# Shaping a nanobody against a Pseudomonas DUF4286 protein

An arginine on a helix marks this site on a DUF4286 family protein from Pseudomonas. Nearby lie hydrophobic side chains, loop aspartates and exposed backbone. The structures and binding outcomes here are all computed, and none comes from an experiment.

Target sequence: MARSRYLVFSNPVPGREAEFDAWYDRRHLKDVLATPGFVAAQRFRSAAGEGPDGTRYLAMYEVVGRDPVAALKRLRAKVDSAALLISPALDLGSVSASLWLPASEP

Starting nanobody: QVQLVESGGGLVQPRGSLRLSCAASGFDFSDYWMSWYRQAPGKEREMVSTILSSGRTINYSDSVKGRFTISRDNAKNTVYLHMNSLKPEDTAVYYCNALDWLSNPWGQGTQVTVSS

Predicted starting complex, target first:
């Protein structure tokens, strides 16, 4: 079954890049993957030094199920309840996120 | 369409206080995390604080800890920044920002000037 993609472009708070990377790699990806519907994750850096809206980092998630929006809402609820922690090293105002549904079979 | 409108800025003396407001419309306010950012002349925009949909605060920048308090009133679709013990270095345009799982709109800003 084809999977949806949730793309999250972001930057660290200036001067907190190491903290941002450590939190993302050692904790955040695993916390997201523990959320029902999220089955894969990978992080990327911009090859040109900056991506969309001046972002340098991308987290790409694969989402399964008939309602990928519900999976995103479950993830959001875990953050709101503190079951999933967001690092203060993430610059939330830099975040550019989008959900991509399958248009073709792989 | 989503709109964020900041108000409450102005000229204040050092050690003074201000309360900024950000009125939100065009979306379900309870779905959004709300942040205050500021930008001083010639500097990069910096995060001040973020408050989650639940009312839990997840951050204060070191420069404002103990002096500023973020709060929200979901019934009024409004987020506040209570600023105390103001310093000249707090002079900036203050921006409201909202984030849900897909969108990240910004307000137009309100000027805060702390006289030296």
């Amino acid at each position: 079954m084809a999977r949806s993609r949730y793309l999250v472009f972001s930057n660290p708070v200036p001067g907190r890049e190491a903290e941002f990377d450590a939190w993302y790699d050692r904790r955040h990806l695993k916390d997201v993957l523990a959320t029902p519907g999220f089955v894969a994750a990978q992080r990327f850096r911009s090859a040109a030094g900056e991506g969309p809206d001046g972002t340098r980092y991308l987290a790409m998630y694969e989402v399964v199920g008939r309602d990928p929006v519900a999976a995103l809402k479950r993830l959001r609820a875990k953050v709101d309840s503190a079951a999933l922690l967001i690092s203060p090293a993430l610059d939330l105002g830099s975040v550019s996120a989008s959900l991509w549904l399958p248009a073709s079979e792989p | 369409q989503v709109q964020l409108v900041e108000s409450g800025g102005g000229l204040v003396q050092p050690r003074g206080s201000l309360r900024l407001s950000c009125a939100a419309s065009g979306f379900d306010f309870s779905d959004y995390w709300m942040s205050w950012y500021r930008q001083a002349p010639g500097k990069e925009r910096e995060m001040v604080s973020t408050i989650l949909s639940s009312g839990r605060t997840i951050n204060y920048s070191d420069s404002v800890k103990g002096r500023f308090t973020i709060s929200r009133d979901n019934a009024k679709n409004t987020v506040y920044l209570h600023m105390n013990s103001l310093k000249p270095e707090d002079t900036a345009v203050y921006y409201c920002n909202a984030l849900d799982w897909l969108s990240n709109p910004w307000g137009q800003g309100t000027q805060v000037t702390v006289s030296s």

Numbering is sequential along each chain, with no antibody scheme. Every change is in the binder, and each mutant is compared with the baseline, the best design so far.

## 1. Positions 58 and 104

Methionine replaces Ile58 in CDR2, which grazes target Leu92. Lysine replaces Asn104 in CDR3, which hydrogen-bonds to the target backbone at Leu92, Gly93 and Val95.

With these changes, the binder is predicted to grip far worse. No reliable pose emerges. Lysine probably cannot reproduce the short amide's bonds, though methionine may share the blame.

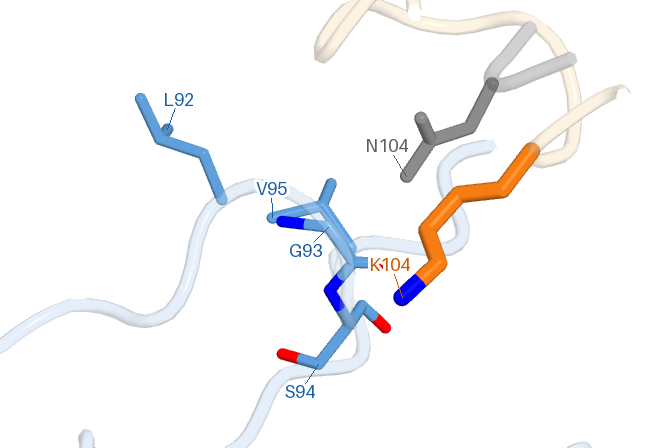
Lysine in place of Asn104, overlaid on the earlier pose near target Leu92 to Val95, with the old side chain gray, the new orange and the target blue. These views use one predicted model apiece and draw its polar contacts as dashes; only those that persist from model to model count as bonds in the text.

## 2. Position 101

Phenylalanine replaces Trp101 in CDR3, which lies against target Val69, Leu72 and Lys73 and bonds through its backbone to target Tyr6.

Predicted binding stays about level, so the baseline stands. The backbone bond survives, and the smaller ring meets target Tyr6, Leu72, Leu75 and Arg76. Either aromatic seems adequate.

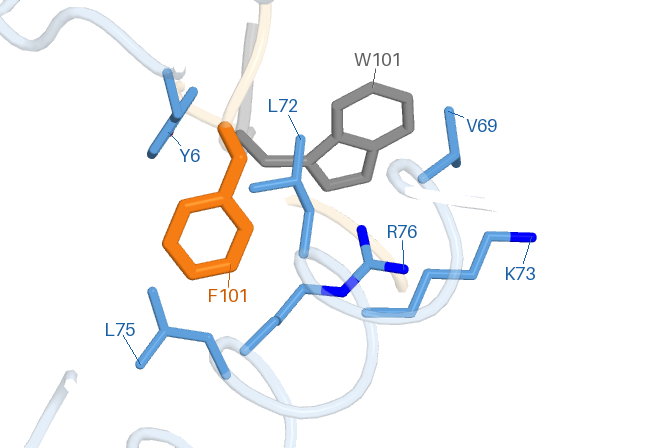
Phenylalanine in place of Trp101, near target Tyr6, Leu72 and Arg76.

## 3. Positions 32 and 102

Glutamine replaces Tyr32 in CDR1, which brushes target Arg76. Isoleucine replaces Leu102 in CDR3, which rests on target Ser98 and Leu99.

This mutant is predicted to be far less able to bind. It has no dependable pose. Either the lost ring or isoleucine's branching near the backbone might disturb the loops.

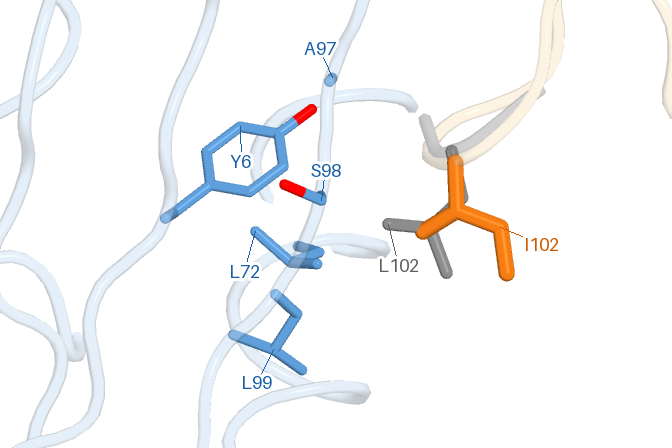
Isoleucine in place of Leu102, near target Ala97, Ser98 and Leu99.

## 4. Positions 31 and 99

Glutamate replaces Asp31 in CDR1, and asparagine replaces Leu99 in CDR3. Both old residues bond through their backbones to target Arg76, and the leucine also contacts target Leu92 and Val95.

The modelled grip is far worse. Glu31 keeps its bond, but Asn99 loses its own and scarcely reaches the hydrophobic pair. Lost packing may contribute in this setting.

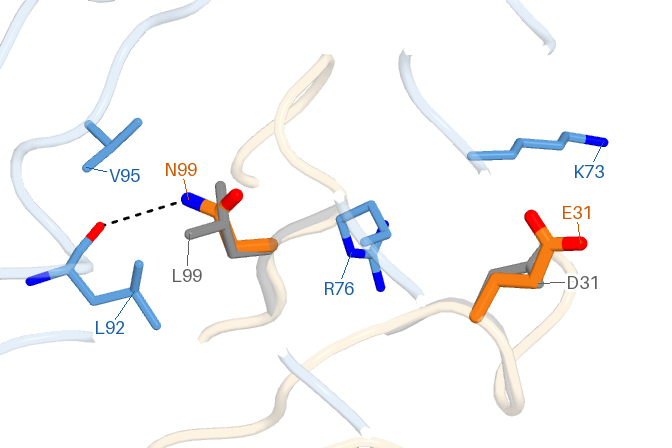
Asparagine in place of Leu99 and glutamate in place of Asp31, near target Arg76, Leu92 and Val95.

## 5. Positions 58 and 101

Leucine replaces Ile58, which skims target Leu92. Phenylalanine again replaces Trp101, the neighbor of target Val69, Leu72 and Lys73.

Predicted binding rises, and both changes enter the baseline. Phe101 keeps tryptophan's contacts, while Leu58 reaches target Ile86. Since phenylalanine alone is neutral, leucine's hydrophobic contact is the likelier cause.

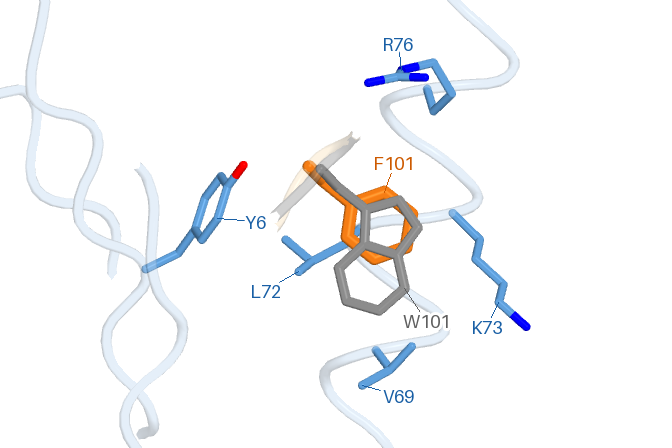
Phenylalanine in place of Trp101, near target Tyr6, Val69, Leu72 and Lys73.

## 6. Positions 33 and 99

Phenylalanine replaces Trp33 in CDR1, which contacts target Arg76, Val79, Ile86 and Leu92 and hydrogen-bonds to target Asp80. Asparagine replaces Leu99, which touches target Arg76, Leu92 and Val95.

This mutant is expected to bind better, and both changes carry forward. The pose shifts. Phe33 retains the hydrophobic partners, and Asn99 now bonds to the target backbone at Leu92 and Val95. Given mutant 4, asparagine's value seems to depend on its surroundings, perhaps including the smaller ring.

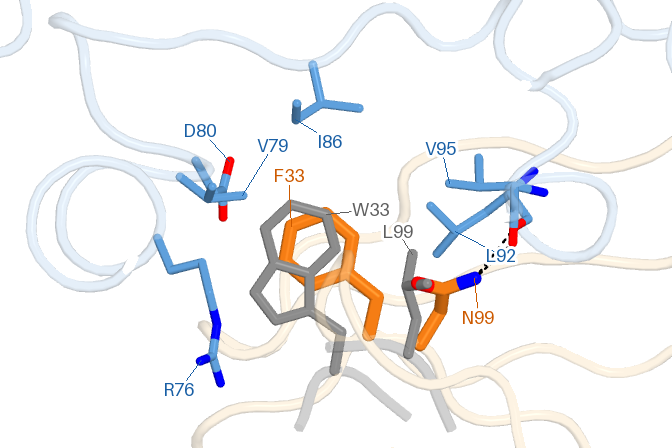
Phenylalanine in place of Trp33 and asparagine in place of Leu99, near target Val79, Ile86, Leu92 and Val95.

## 7. Position 99

Tryptophan replaces Asn99, which bonds to the target backbone at Leu92 and Val95.

With tryptophan, the predicted grip is worse, so asparagine stays. The ring contacts both residues without those bonds, and the shifted pose separates binder Phe33 from target Ile86 and Leu92. Bulk apparently disrupts the fit.

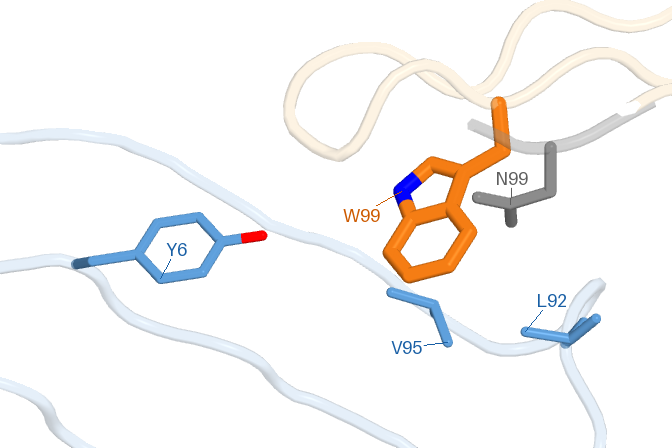
Tryptophan in place of Asn99, near target Tyr6, Leu92 and Val95.

## 8. Position 31

Glutamate replaces Asp31, which now has no stable target contact.

Computed binding stays about level, and the change is not kept. Glu31 forms a salt bridge with target Arg76, but competition from water may cancel the benefit.

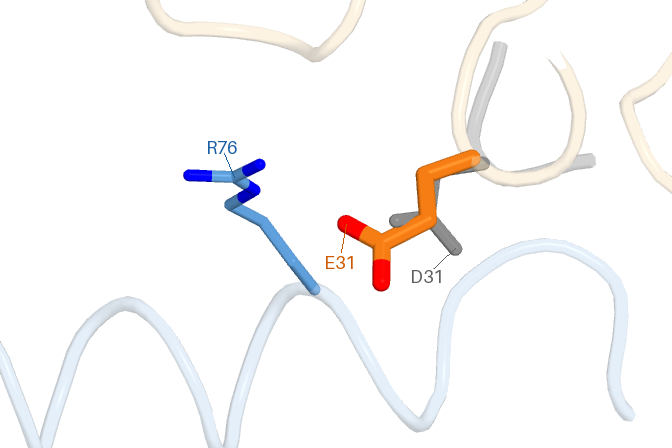
Glutamate in place of Asp31, near target Arg76.

## 9. Positions 52 and 104

Valine replaces Leu52 in CDR2, which leans on target Asp80. Leucine replaces Asn104, which bonds to the target backbone at Gly93 and Val95.

This mutant is predicted to be far less able to bind. In a different pose, Val52 still meets Asp80, but Leu104 has no lasting partner. Its inability to form side-chain hydrogen bonds is a plausible cause, though not isolated.

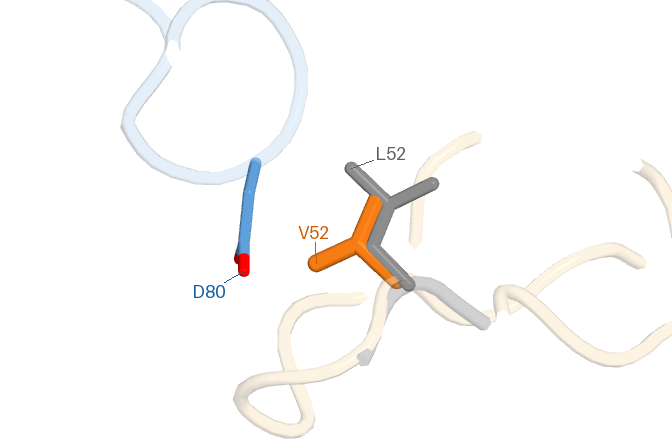
Valine in place of Leu52 near target Asp80, with the old binder overlaid on the new pose.

## 10. Position 57

Valine replaces Thr57 in CDR2, which has no persistent target contact.

The modelled grip is about the same, and threonine stays. Valine is similar in shape and also stays clear of the target, which likely explains the tolerance.

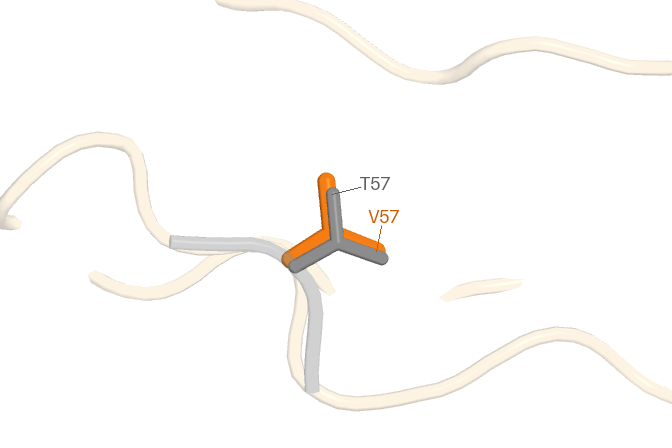
Valine in place of Thr57, with no target residue close enough to draw.

## 11. Positions 100 and 104

Arginine replaces Asp100 in CDR3, which holds target Arg76 by a salt bridge and a backbone bond. Serine replaces Asn104, the partner of target Gly93 and Val95.

Predicted binding drops steeply. Arg100 puts positive charge beside Arg76, while the shorter Ser104 hardly reaches its partners. Repulsion and lost hydrogen bonds may both contribute.

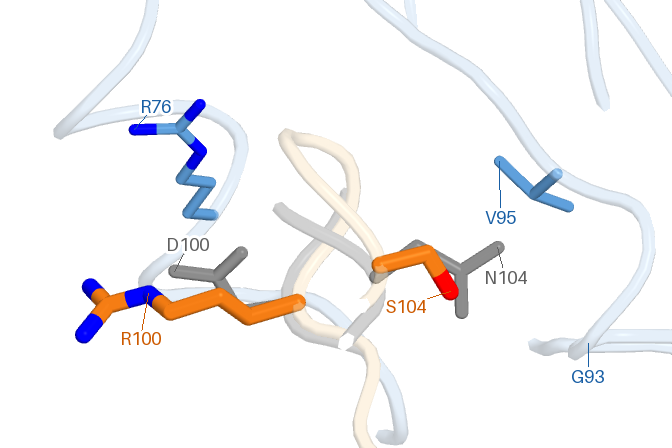
Arginine in place of Asp100 and serine in place of Asn104, near target Arg76, Gly93 and Val95.

## 12. Positions 52 and 58

Asparagine replaces Leu52, which touches target Asp80. Isoleucine replaces Leu58, which lies along target Ile86, Ser87 and Pro88.

This mutant is expected to bind far less well. Asn52 only grazes Asp80, Ile58 loses contact, and binder Ser54 and Arg56 release Asp80. The paired changes seem to loosen CDR2.

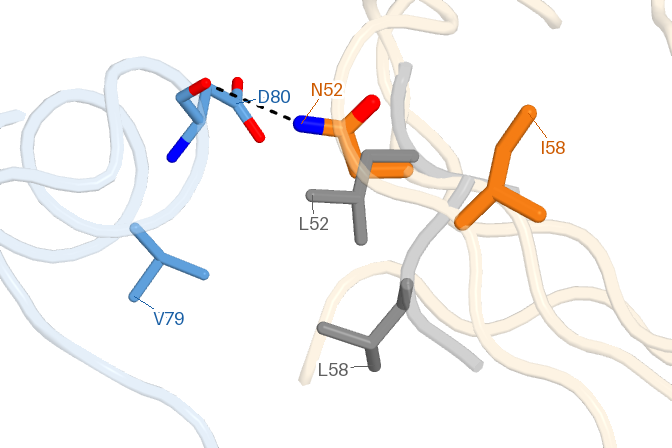
Isoleucine in place of Leu58 and asparagine in place of Leu52, near target Val79 and Asp80, with the old binder overlaid on the new pose.

## 13. Position 53

Proline replaces Ser53 in CDR2, which makes no regular target contact.

With proline, the binder is predicted to grip better, and this becomes the baseline. Pro53 gains no partner, so contacts do not explain the result. Its ring may stiffen the loop in a useful shape.

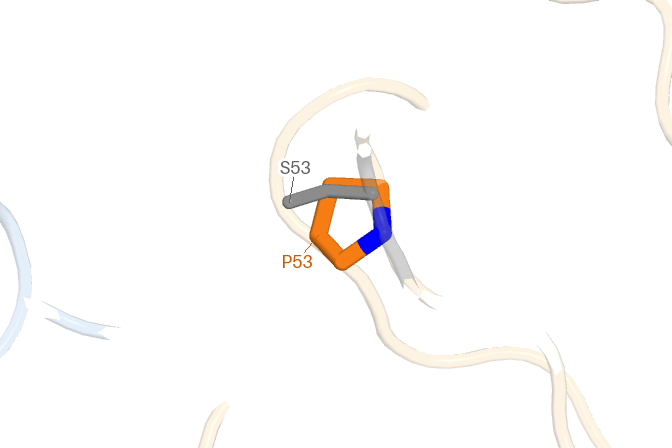
Proline in place of Ser53, with no target residue close enough to draw.

## 14. Positions 54 and 102

Arginine replaces Ser54 in CDR2, which hydrogen-bonds to target Asp80. Tyrosine replaces Leu102, now resting on target Leu72 and Arg76.

Predicted binding stays about level, so neither is kept. Arg54 makes a salt bridge and hydrogen bonds with Asp80, while Tyr102 keeps only Leu72. The effects may offset, or both may be small.

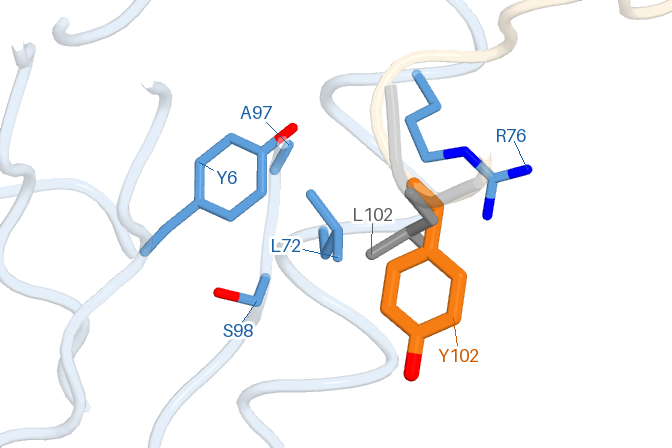
Tyrosine in place of Leu102, near target Tyr6, Leu72 and Arg76.

## 15. Positions 58 and 59

Methionine replaces Leu58, which contacts target Ile86 and Pro88. Leucine replaces Asn59 in CDR2, which rests on that proline and bonds to its backbone.

This mutant is predicted to be far less able to bind. Met58 finds no steady partner, and Leu59 meets target Leu92 instead. Losing hold of the target's Pro88 loop probably matters.

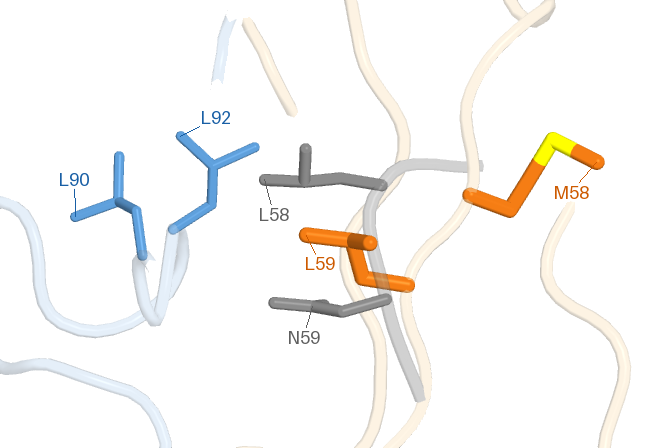
Leucine in place of Asn59 and methionine in place of Leu58, near target Leu90 and Leu92, with the old binder overlaid on the new pose.

## 16. Positions 97 and 102

Leucine replaces Asn97 in CDR3, which lightly touches target Leu92 and Gly93. Asparagine replaces Leu102, which sits against target Leu72 and Arg76.

The modelled grip is far worse. Leu97 just brushes Gly93, and Asn102 leaves the helix to graze target Ala97 and Ser98. A polar amide may suit Leu72 poorly, though either change could be responsible.

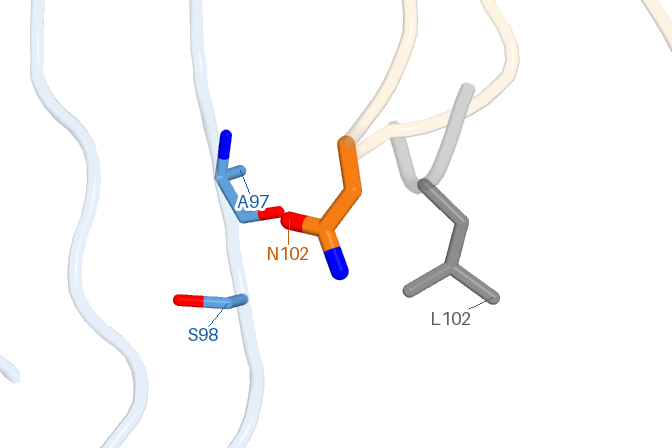
Asparagine in place of Leu102, near target Ala97 and Ser98, with the old binder overlaid on the new pose.

## What this target wants

The best design is mutant 13, carrying Phe33, Pro53, Leu58, Asn99 and Phe101. It is predicted to bind far better than the start, with a confidently modelled interface.

Final sequence: QVQLVESGGGLVQPRGSLRLSCAASGFDFSDYFMSWYRQAPGKEREMVSTILPSGRTLNYSDSVKGRFTISRDNAKNTVYLHMNSLKPEDTAVYYCNANDFLSNPWGQGTQVTVSS

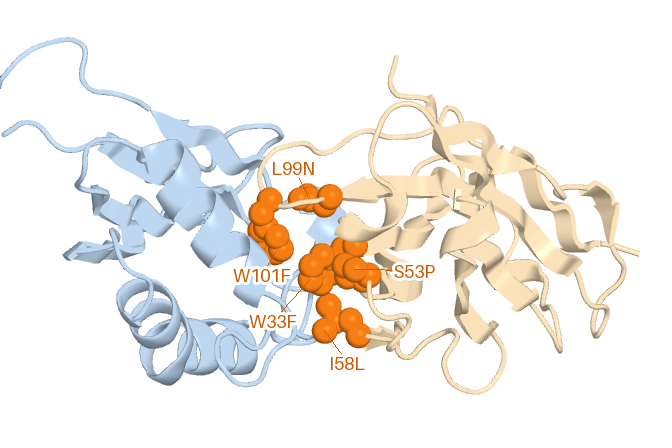
The final complex, with the target pale blue, the binder pale orange and side chains differing from the start as orange spheres.

The predictions favor hydrophobic packing bordered by well-placed polar groups. Binder Phe33 covers target Val79, Ile86 and Leu92, while Leu58 meets target Ile86 and Pro88. An aromatic suits binder position 101, whose backbone bonds to target Tyr6, and binder Leu102 covers target Leu72 and Arg76.

Binder asparagines at 59, 99 and 104 bond to the target backbone at Pro88, Leu92, Gly93 and Val95. Binder Asp100 pairs with target Arg76, and binder Ser54 and framework Tyr37 bond to target Asp80 and Asp91, respectively. Proline is favored at binder position 53.

The predictions argue against tryptophan at 99. On evidence from paired changes, they also discourage positive charge at 100, replacing Leu52, Leu58, Asn59 or Asn104, and isoleucine or asparagine at 102. An added salt bridge does not by itself ensure better predicted binding.